# Editing a minibinder against a Devosia glyoxalase family protein

The target is a glyoxalase family protein from Devosia: MILHVEIAATDLDRAMTFYRAVFGVAFAQPIDLHESRMAYAEGAMEGASWALCQGEVYVPTQNGTILYFAVDDIDAVLSRAETLGSAVLFPKTTLADGSHVAEIGDSEGNRIALQTRG

The starting binder is: SDEALQKVKDGEILEEKTVKNNLVIIYRDKDGKDRIVLFKIKDGEPVFVFDDEGPYEELKEEFENLIKMLQ

Folding the sequences together gives this model.
Amino acid sequence: MILHVEIAATDLDRAMTFYRAVFGVAFAQPIDLHESRMAYAEGAMEGASWALCQGEVYVPTQNGTILYFAVDDIDAVLSRAETLGSAVLFPKTTLADGSHVAEIGDSEGNRIALQTRG
Amino acid sequence: SDEALQKVKDGEILEEKTVKNNLVIIYRDKDGKDRIVLFKIKDGEPVFVFDDEGPYEELKEEFENLIKMLQ
């Protein structure tokens, strides 16, 4: 039932570079909406969209909603994030269903999560 | 990693910079397409981290952003 997700960025171009490098996300050409810049992610998020957004209302935080990014190889993703300076905010942990989870800071200061399938 | 390094060797390097133990390269592949690649130097060996493709102007911006993040 979620139709759209927006991730706050203070530097949209830096954020796009981070998400490309760490998760392999492709982005459409950024668009300007009068007071904001937005880069829509391309690829499958069936029935929903998400974008990186820069503008006055978009303030990165570690104290808000936590988005879980599906990853195939969580160690590889963590390694790429660490290379780009991310902190590990919640260490790699195996859940009861066999999936692995972790939380990191993105380039903008958001807390985001990684999860494999269980 | 060997495959990514060979692609660079078969092409033409357009931009190259090392920051700490990280090597960032923009190159034109043998088919004439512009690409960016990041290697981490580990025990003297380049280890593949990330690559991307796109228009040169966008890759230049990505190159500068990677350099800033790797500082």
């Amino acid at each position: 039932m979620i139709l759209h997700v927006e991730i706050a960025a203070t530097d949209l171009d830096r954020a796009m570079t981070f998400y490309r490098a760490v998760f392999g996300v492709a982005f459409a050409q950024p668009i300007d909406l009068h007071e904001s810049r937005m880069a829509y992610a391309e690829g499958a998020m069936e029935g929903a969209s998400w974008a990186l957004c820069q503008g006055e209302v978009y303030v990165p935080t570690q104290n808000g909603t936590i988005l879980y990014f599906a990853v195939d190889d969580i160690d590889a993703v963590l390694s790429r994030a660490e290379t780009l300076g991310s902190a590990v905010l919640f260490p790699k942990t195996t859940l009861a269903d066999g999936s692995h989870v972790a939380e990191i800071g993105d380039s903008e200061g958001n807390r985001i999560a990684l999860q494999t399938r269980g | 990693s060997d495959e990514a390094l060979q692609k660079v060797k078969d092409g033409e390097i357009l931009e190259e910079k090392t920051v700490k133990n990280n090597l960032v390269i923009i190159y034109r592949d043998k088919d004439g397409k512009d690409r960016i690649v990041l290697f981490k130097i580990k025990d003297g060996e380049p280890v593949f981290v990330f690559d991307d493709e796109g228009p040169y102007e966008e890759l230049k911006e990505e190159f500068e952003n990677l350099i800033k993040m790797l500082q």

Every structure and every shift in binding described here comes from computation, with nothing measured in a laboratory.

Mutant 1. N65->Y replaces an asparagine in the binder's second helix that hydrogen-bonds to target T17 and rests against it. Predicted affinity falls sharply, and the starting design remains the baseline. No reliable bound arrangement emerges. The ring is probably too large for a spot suited to a short polar side chain.

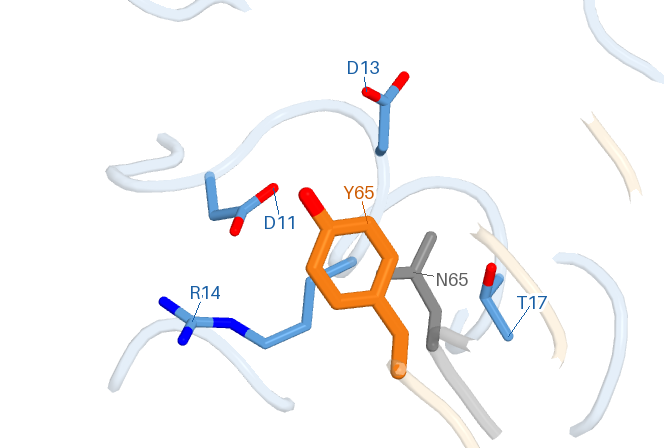
N65->Y near target D13, R14 and T17, with the old side chain gray, the new one orange and target residues blue. Each close-up shows one of several predicted models, with close polar atoms joined by dashes; the discussion ignores those that don't recur across predictions.

Mutant 2. K40->G + L70->K alters two neighbors of target T83: the lysine in binder strand 3 hydrogen-bonds to it, and the leucine in helix 2 leans on it. The pair is predicted to destabilize the complex severely, leaving the binder's placement uncertain. Glycine may loosen the strand, or the new charge may spoil a nonpolar contact.

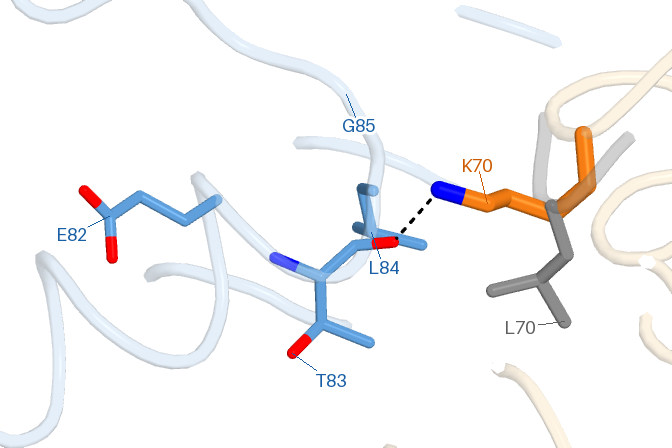
L70->K with target E82, T83, L84 and G85.

Mutant 3. In F50->L + D52->Q + E61->K, the original strand 4 phenylalanine touches target R20 and A21, the aspartate forms a salt bridge with R20, and the helix 2 glutamate lies near the like-charged target D13. Predicted affinity holds about level, and the edits are dropped. L50 retains only A21, Q52 meets R20 and hydrogen-bonds to its backbone, and K61 finds no steady partner. Binder E62 gains a hydrogen bond to target T17, so gains and losses may cancel.

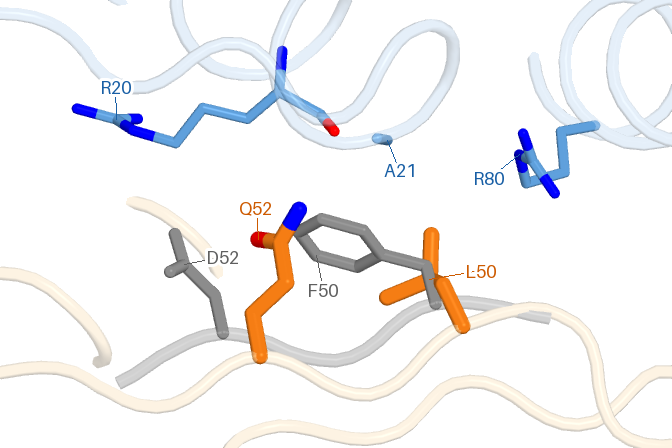
F50->L + D52->Q with target R20, A21 and R80.

Mutant 4. V49->I + F50->N changes adjacent strand 4 residues, the valine lying against target R80 and the phenylalanine against R20 and A21. The modelled interface deteriorates. I49 still reaches R80, while N50 touches A21 and R80 but not R20. Losing the broad aromatic surface is a plausible cause, though neither edit is tested alone.

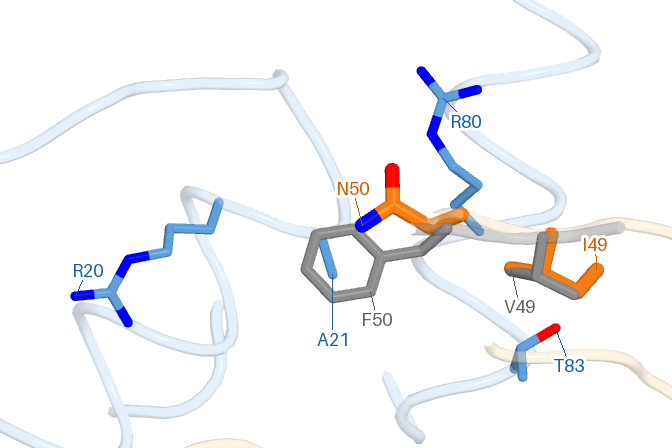
V49->I + F50->N beside target R20, A21, R80 and T83.

Mutant 5. M69->Y swaps out a helix 2 methionine nestled among target R14, T17 and L84. The edit is predicted to diminish binding, and the new contacts cannot be assigned with confidence. A flexible methionine can presumably follow this surface in a way that a rigid ring cannot.

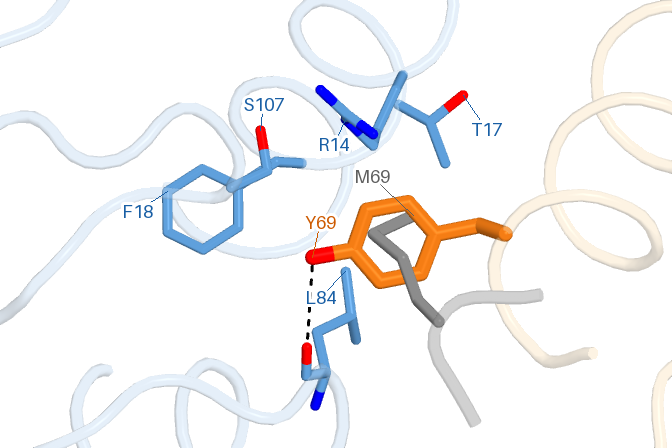
M69->Y among target R14, T17, F18 and L84.

Mutant 6. D52->E + E62->T + L70->F lengthens the acid paired with target R20, shortens a helix 2 residue touching target T17, and enlarges the leucine on target T83. Predicted affinity falls. With no dependable model of the complex, the contacts cannot show which edit is responsible.

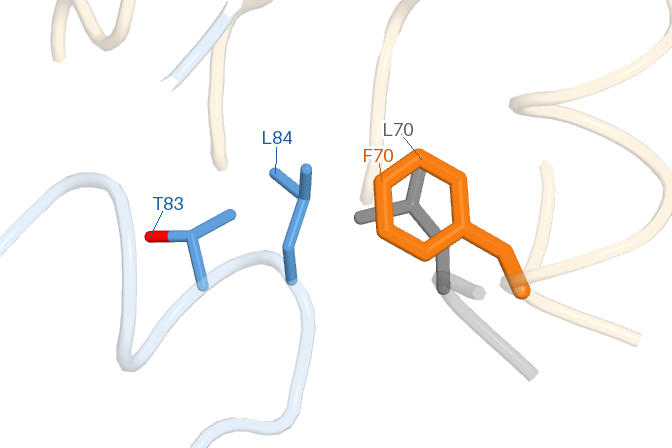
L70->F next to target T83 and L84.

Mutant 7. E62->R reverses the charge of the glutamate that rests on target T17. This is predicted to destabilize the complex. R62 now lies against the similarly positive target R20, which loses its salt bridge to binder D52 and its contact with binder F50. Repulsion seems the likely problem, outweighing a new contact between binder N65 and target D13.

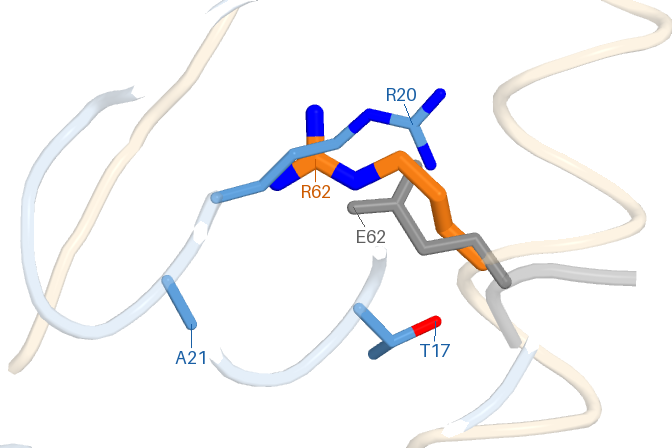
E62->R with target T17, R20 and A21.

Mutant 8. E58->Q + N65->F edits helix 2 at a glutamate that grazes target Q29 and at the asparagine bonded to target T17. A steep drop in predicted affinity follows, with no trustworthy binding geometry. The resemblance to mutant 1 suggests that position 65 tolerates rings poorly, although Q58 may contribute.

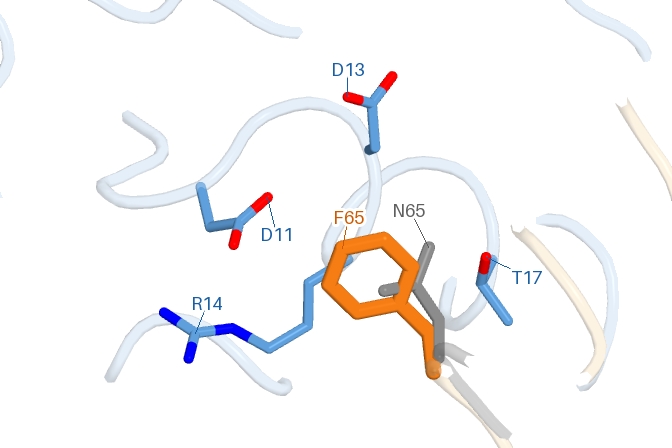
N65->F near target D11, D13, R14 and T17.

Mutant 9. V49->Q puts a polar side chain where valine meets target R80. Predicted binding is essentially unchanged, so the baseline stands. Q49 only brushes target S79, R80 and T83, which suggests that close side-chain packing here adds little.

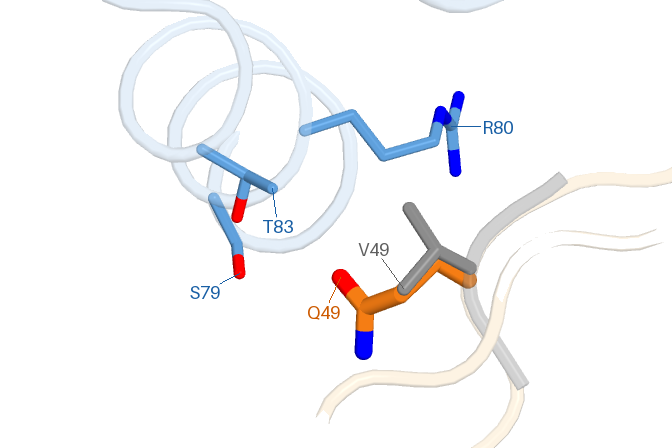
V49->Q beside target S79, R80 and T83.

Mutant 10. N65->Q + M69->H extends the amide bonded to target T17 by one carbon and replaces the methionine touching target R14, T17 and L84. The modelled interface deteriorates badly, and the binder has no convincing position on the target. Glutamine may overshoot the hydrogen bond, while histidine may be too polar and stiff to stand in for methionine.

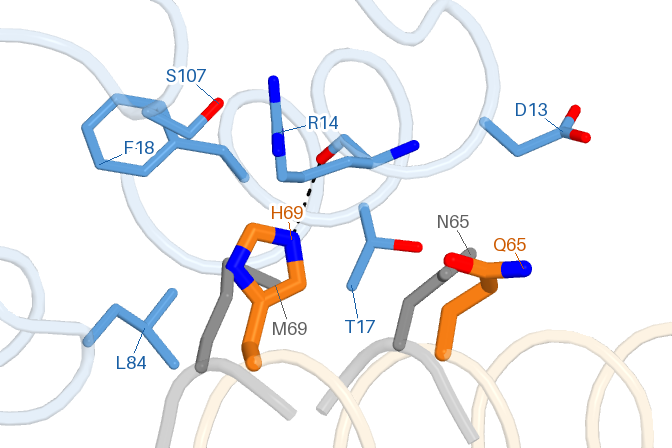
N65->Q + M69->H with target D13, R14, T17, F18 and L84.

Mutant 11. K20->G + E62->D removes a binder loop lysine with no lasting target contact and shortens the glutamate on target T17. Predicted affinity rises, and this mutant becomes the baseline. D62 keeps touching T17, hydrogen-bonds to it, and takes over the salt bridge to target R20 from binder D52, while binder F50 loses R20. The shorter acid probably holds its charge where it can serve both partners. G20 makes no steady contact, but an indirect effect is possible.

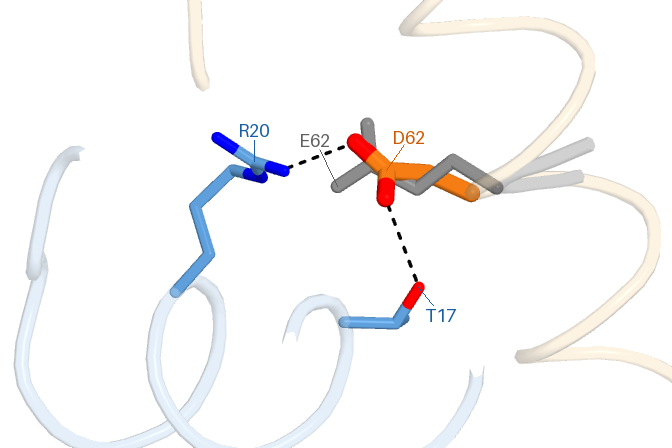
E62->D with target T17 and R20.

Mutant 12. K40->N shortens the strand 3 residue that touches and hydrogen-bonds to target T83. The complex is predicted to be about as stable as before, and the lysine is kept. N40 loses hold of the target, while binder N65 picks up target R14. The lysine's hydrogen bond appears dispensable.

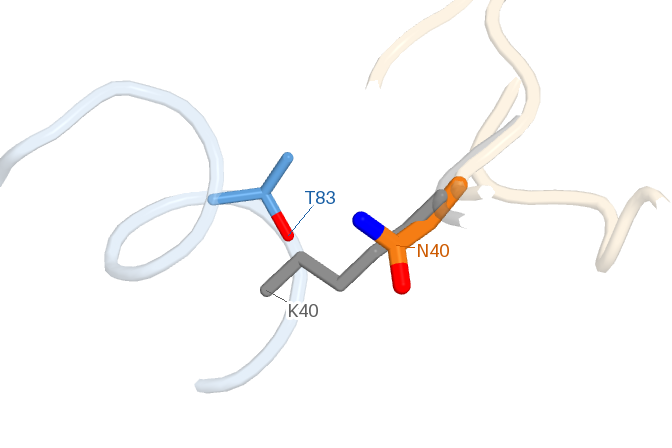
K40->N next to target T83.

Mutant 13. L38->W + D62->E enlarges a strand 3 leucine that skims target T83 and L84, and lengthens the aspartate engaging target T17 and R20. Together they are predicted to diminish binding. W38 spreads over target R80, T83 and L84, but E62 hardly reaches T17 or R20. The added packing seemingly fails to repay the lost polar bonds, though tryptophan could carry its own cost.

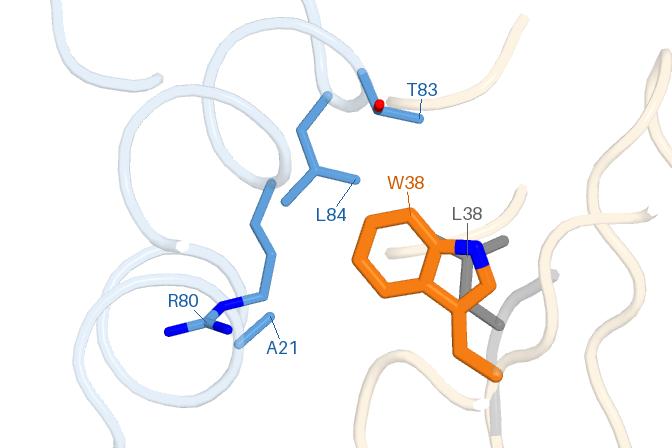
L38->W among target A21, R80, T83 and L84.

Mutant 14. K7->R + F48->N + E61->L changes two residues without steady target contacts, in helix 1 and strand 4, plus the glutamate lying against the acidic target D13. The modelled interface improves, and all three edits enter the baseline. R7 and N48 remain unengaged, and L61 just grazes target T17. Binder F50 and N65 gain target R20 and R14 respectively, while binder K40 loses its packing against target T83. Relief of charge repulsion is a reasonable explanation, but it is not isolated, and mutant 3 removes the same acid without a net gain.

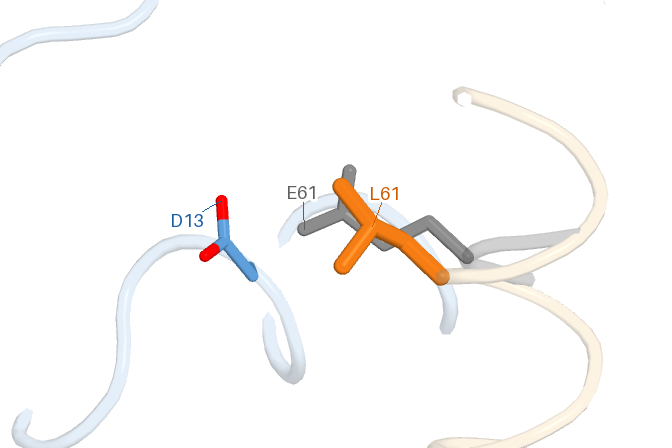
E61->L beside target D13.

Mutant 15. D52->Y replaces the strand 4 aspartate, which by now has only a glancing contact with target R20. This single edit is predicted to boost binding greatly and is carried forward. Y52 lies against target R20 and A21. Binder F50 shifts from R20 to target R80, the backbone of binder V49 hydrogen-bonds to R80, and binder L38 settles on target T83. With D62 already pairing with R20, a ring covering that arginine is probably more useful than another acid, and may seat the whole sheet better.

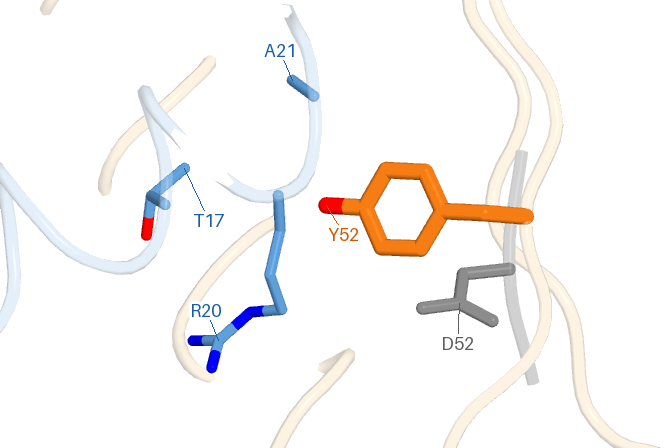
D52->Y with target T17, R20 and A21.

Mutant 16. N22->T + M69->V alters a strand 2 asparagine at the fringe of target T83 and the methionine spanning target R14, T17, F18 and L84. Predicted affinity falls. V69 reaches only L84, T22 has no stable contact, and binder L70 loses T83. Valine is likely too short for the methionine's niche, although the other edit may share the blame.

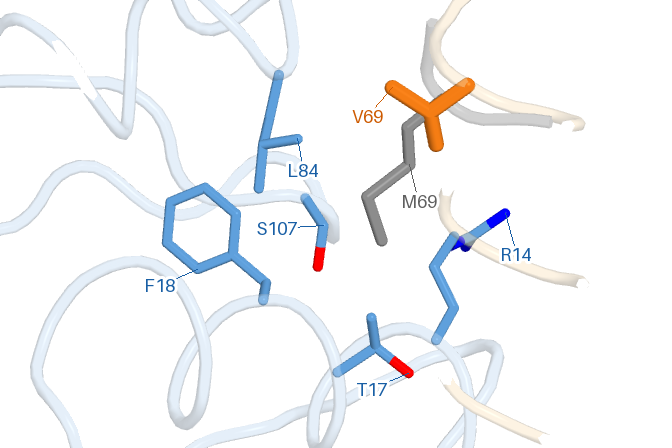
M69->V among target R14, T17, F18 and L84.

Mutant 17. F50->V + Y52->F shrinks the residue on target A21 and R80 and removes the hydroxyl from the ring on target R20 and A21. The combination is predicted to destabilize the complex. F52 keeps both neighbors, but V50 retains only A21. Also gone are binder V49's backbone bond to R80 and a salt bridge from binder E58 to R20. Either the phenylalanine's bulk or the tyrosine's hydroxyl could be supporting those interactions.

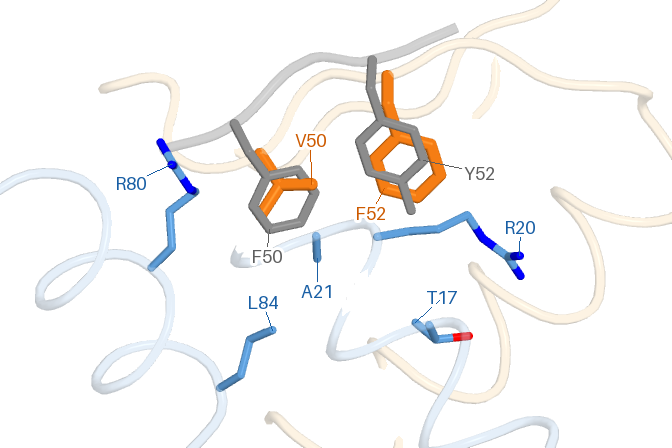
F50->V + Y52->F with target T17, R20, A21 and R80.

Mutant 18. Y52->L exchanges the ring covering target R20 and A21 for a branched aliphatic side chain. The modelled interface deteriorates. L52 touches R20 but misses A21, suggesting that this position needs the reach or flat face of a ring as well as nonpolar character.

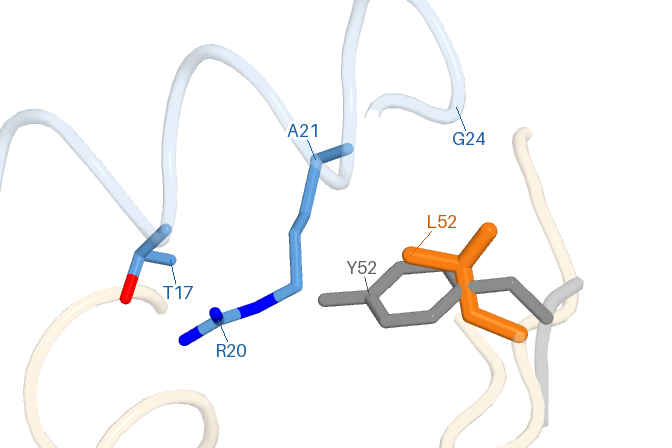
Y52->L near target T17, R20, A21 and G24.

Mutant 19. L38->A + K40->R + N65->E changes both strand 3 contacts with target T83, along with the asparagine that hydrogen-bonds to target T17 and the backbone of target D13. The trio is predicted to diminish binding and is set aside. Neither A38 nor R40 holds a contact. E65 touches target D13, R14 and T17 without those hydrogen bonds and brings its charge near target D11. Lost bonds, repulsion and reduced packing may all contribute.

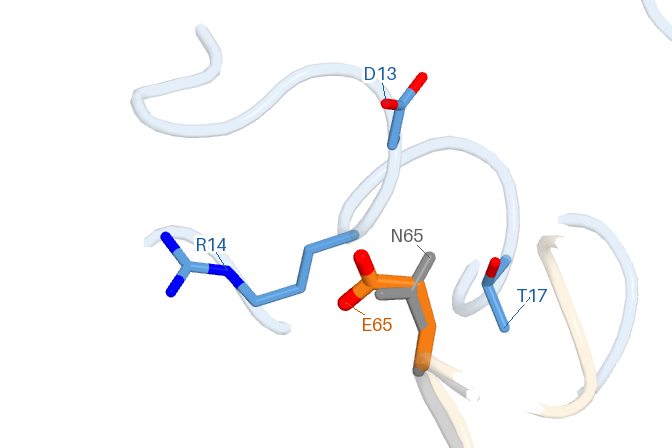
N65->E with target D13, R14 and T17.

The best design overall is mutant 15, which carries K7->R + K20->G + F48->N + D52->Y + E61->L + E62->D and is predicted to bind far better than the start, with a confidently modelled interface. Its sequence is: SDEALQRVKDGEILEEKTVGNNLVIIYRDKDGKDRIVLFKIKDGEPVNVFDYEGPYEELKLDFENLIKMLQ

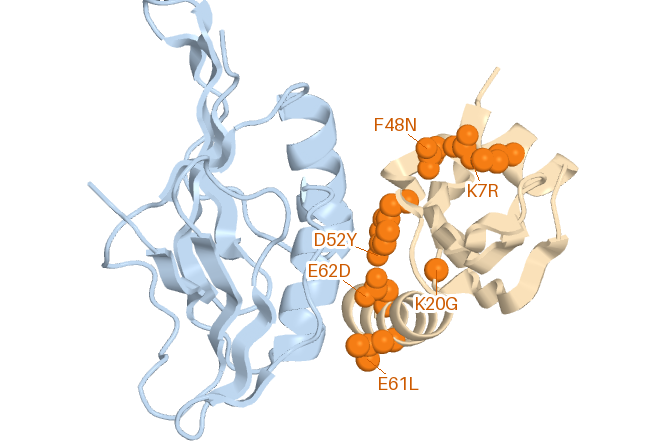
The final complex, with the target pale blue, the binder pale orange and side chains that differ from the start as orange spheres.

The predictions favor a binder that grips target T17 and R20 from helix 2 and covers target R20, A21 and R80 from strand 4. On the strand, they prefer aromatic side chains: tyrosine at 52 has the clearest support, and phenylalanine at 50 appears useful. On the helix, they prefer a short acid at 62 to engage both T17 and R20, a compact asparagine at 65 for hydrogen bonds, and a long, flexible methionine at 69 among target R14, T17, F18 and L84. Binder E58 adds a salt bridge to R20, and an uncharged residue at 61 seems to suit the neighboring target D13. Binder leucines 38, 66 and 70 provide nonpolar contact around target T83 and L84, while positions 40 and 49 each tolerate a polar amide.

The predictions argue against rings at 65 or 69, a positive charge at 62, and trading the tyrosine at 52 for leucine. Less directly, since these come from combined edits, they also discourage longer or acidic side chains at 65, small ones at 50 or 69, and lysine at 70.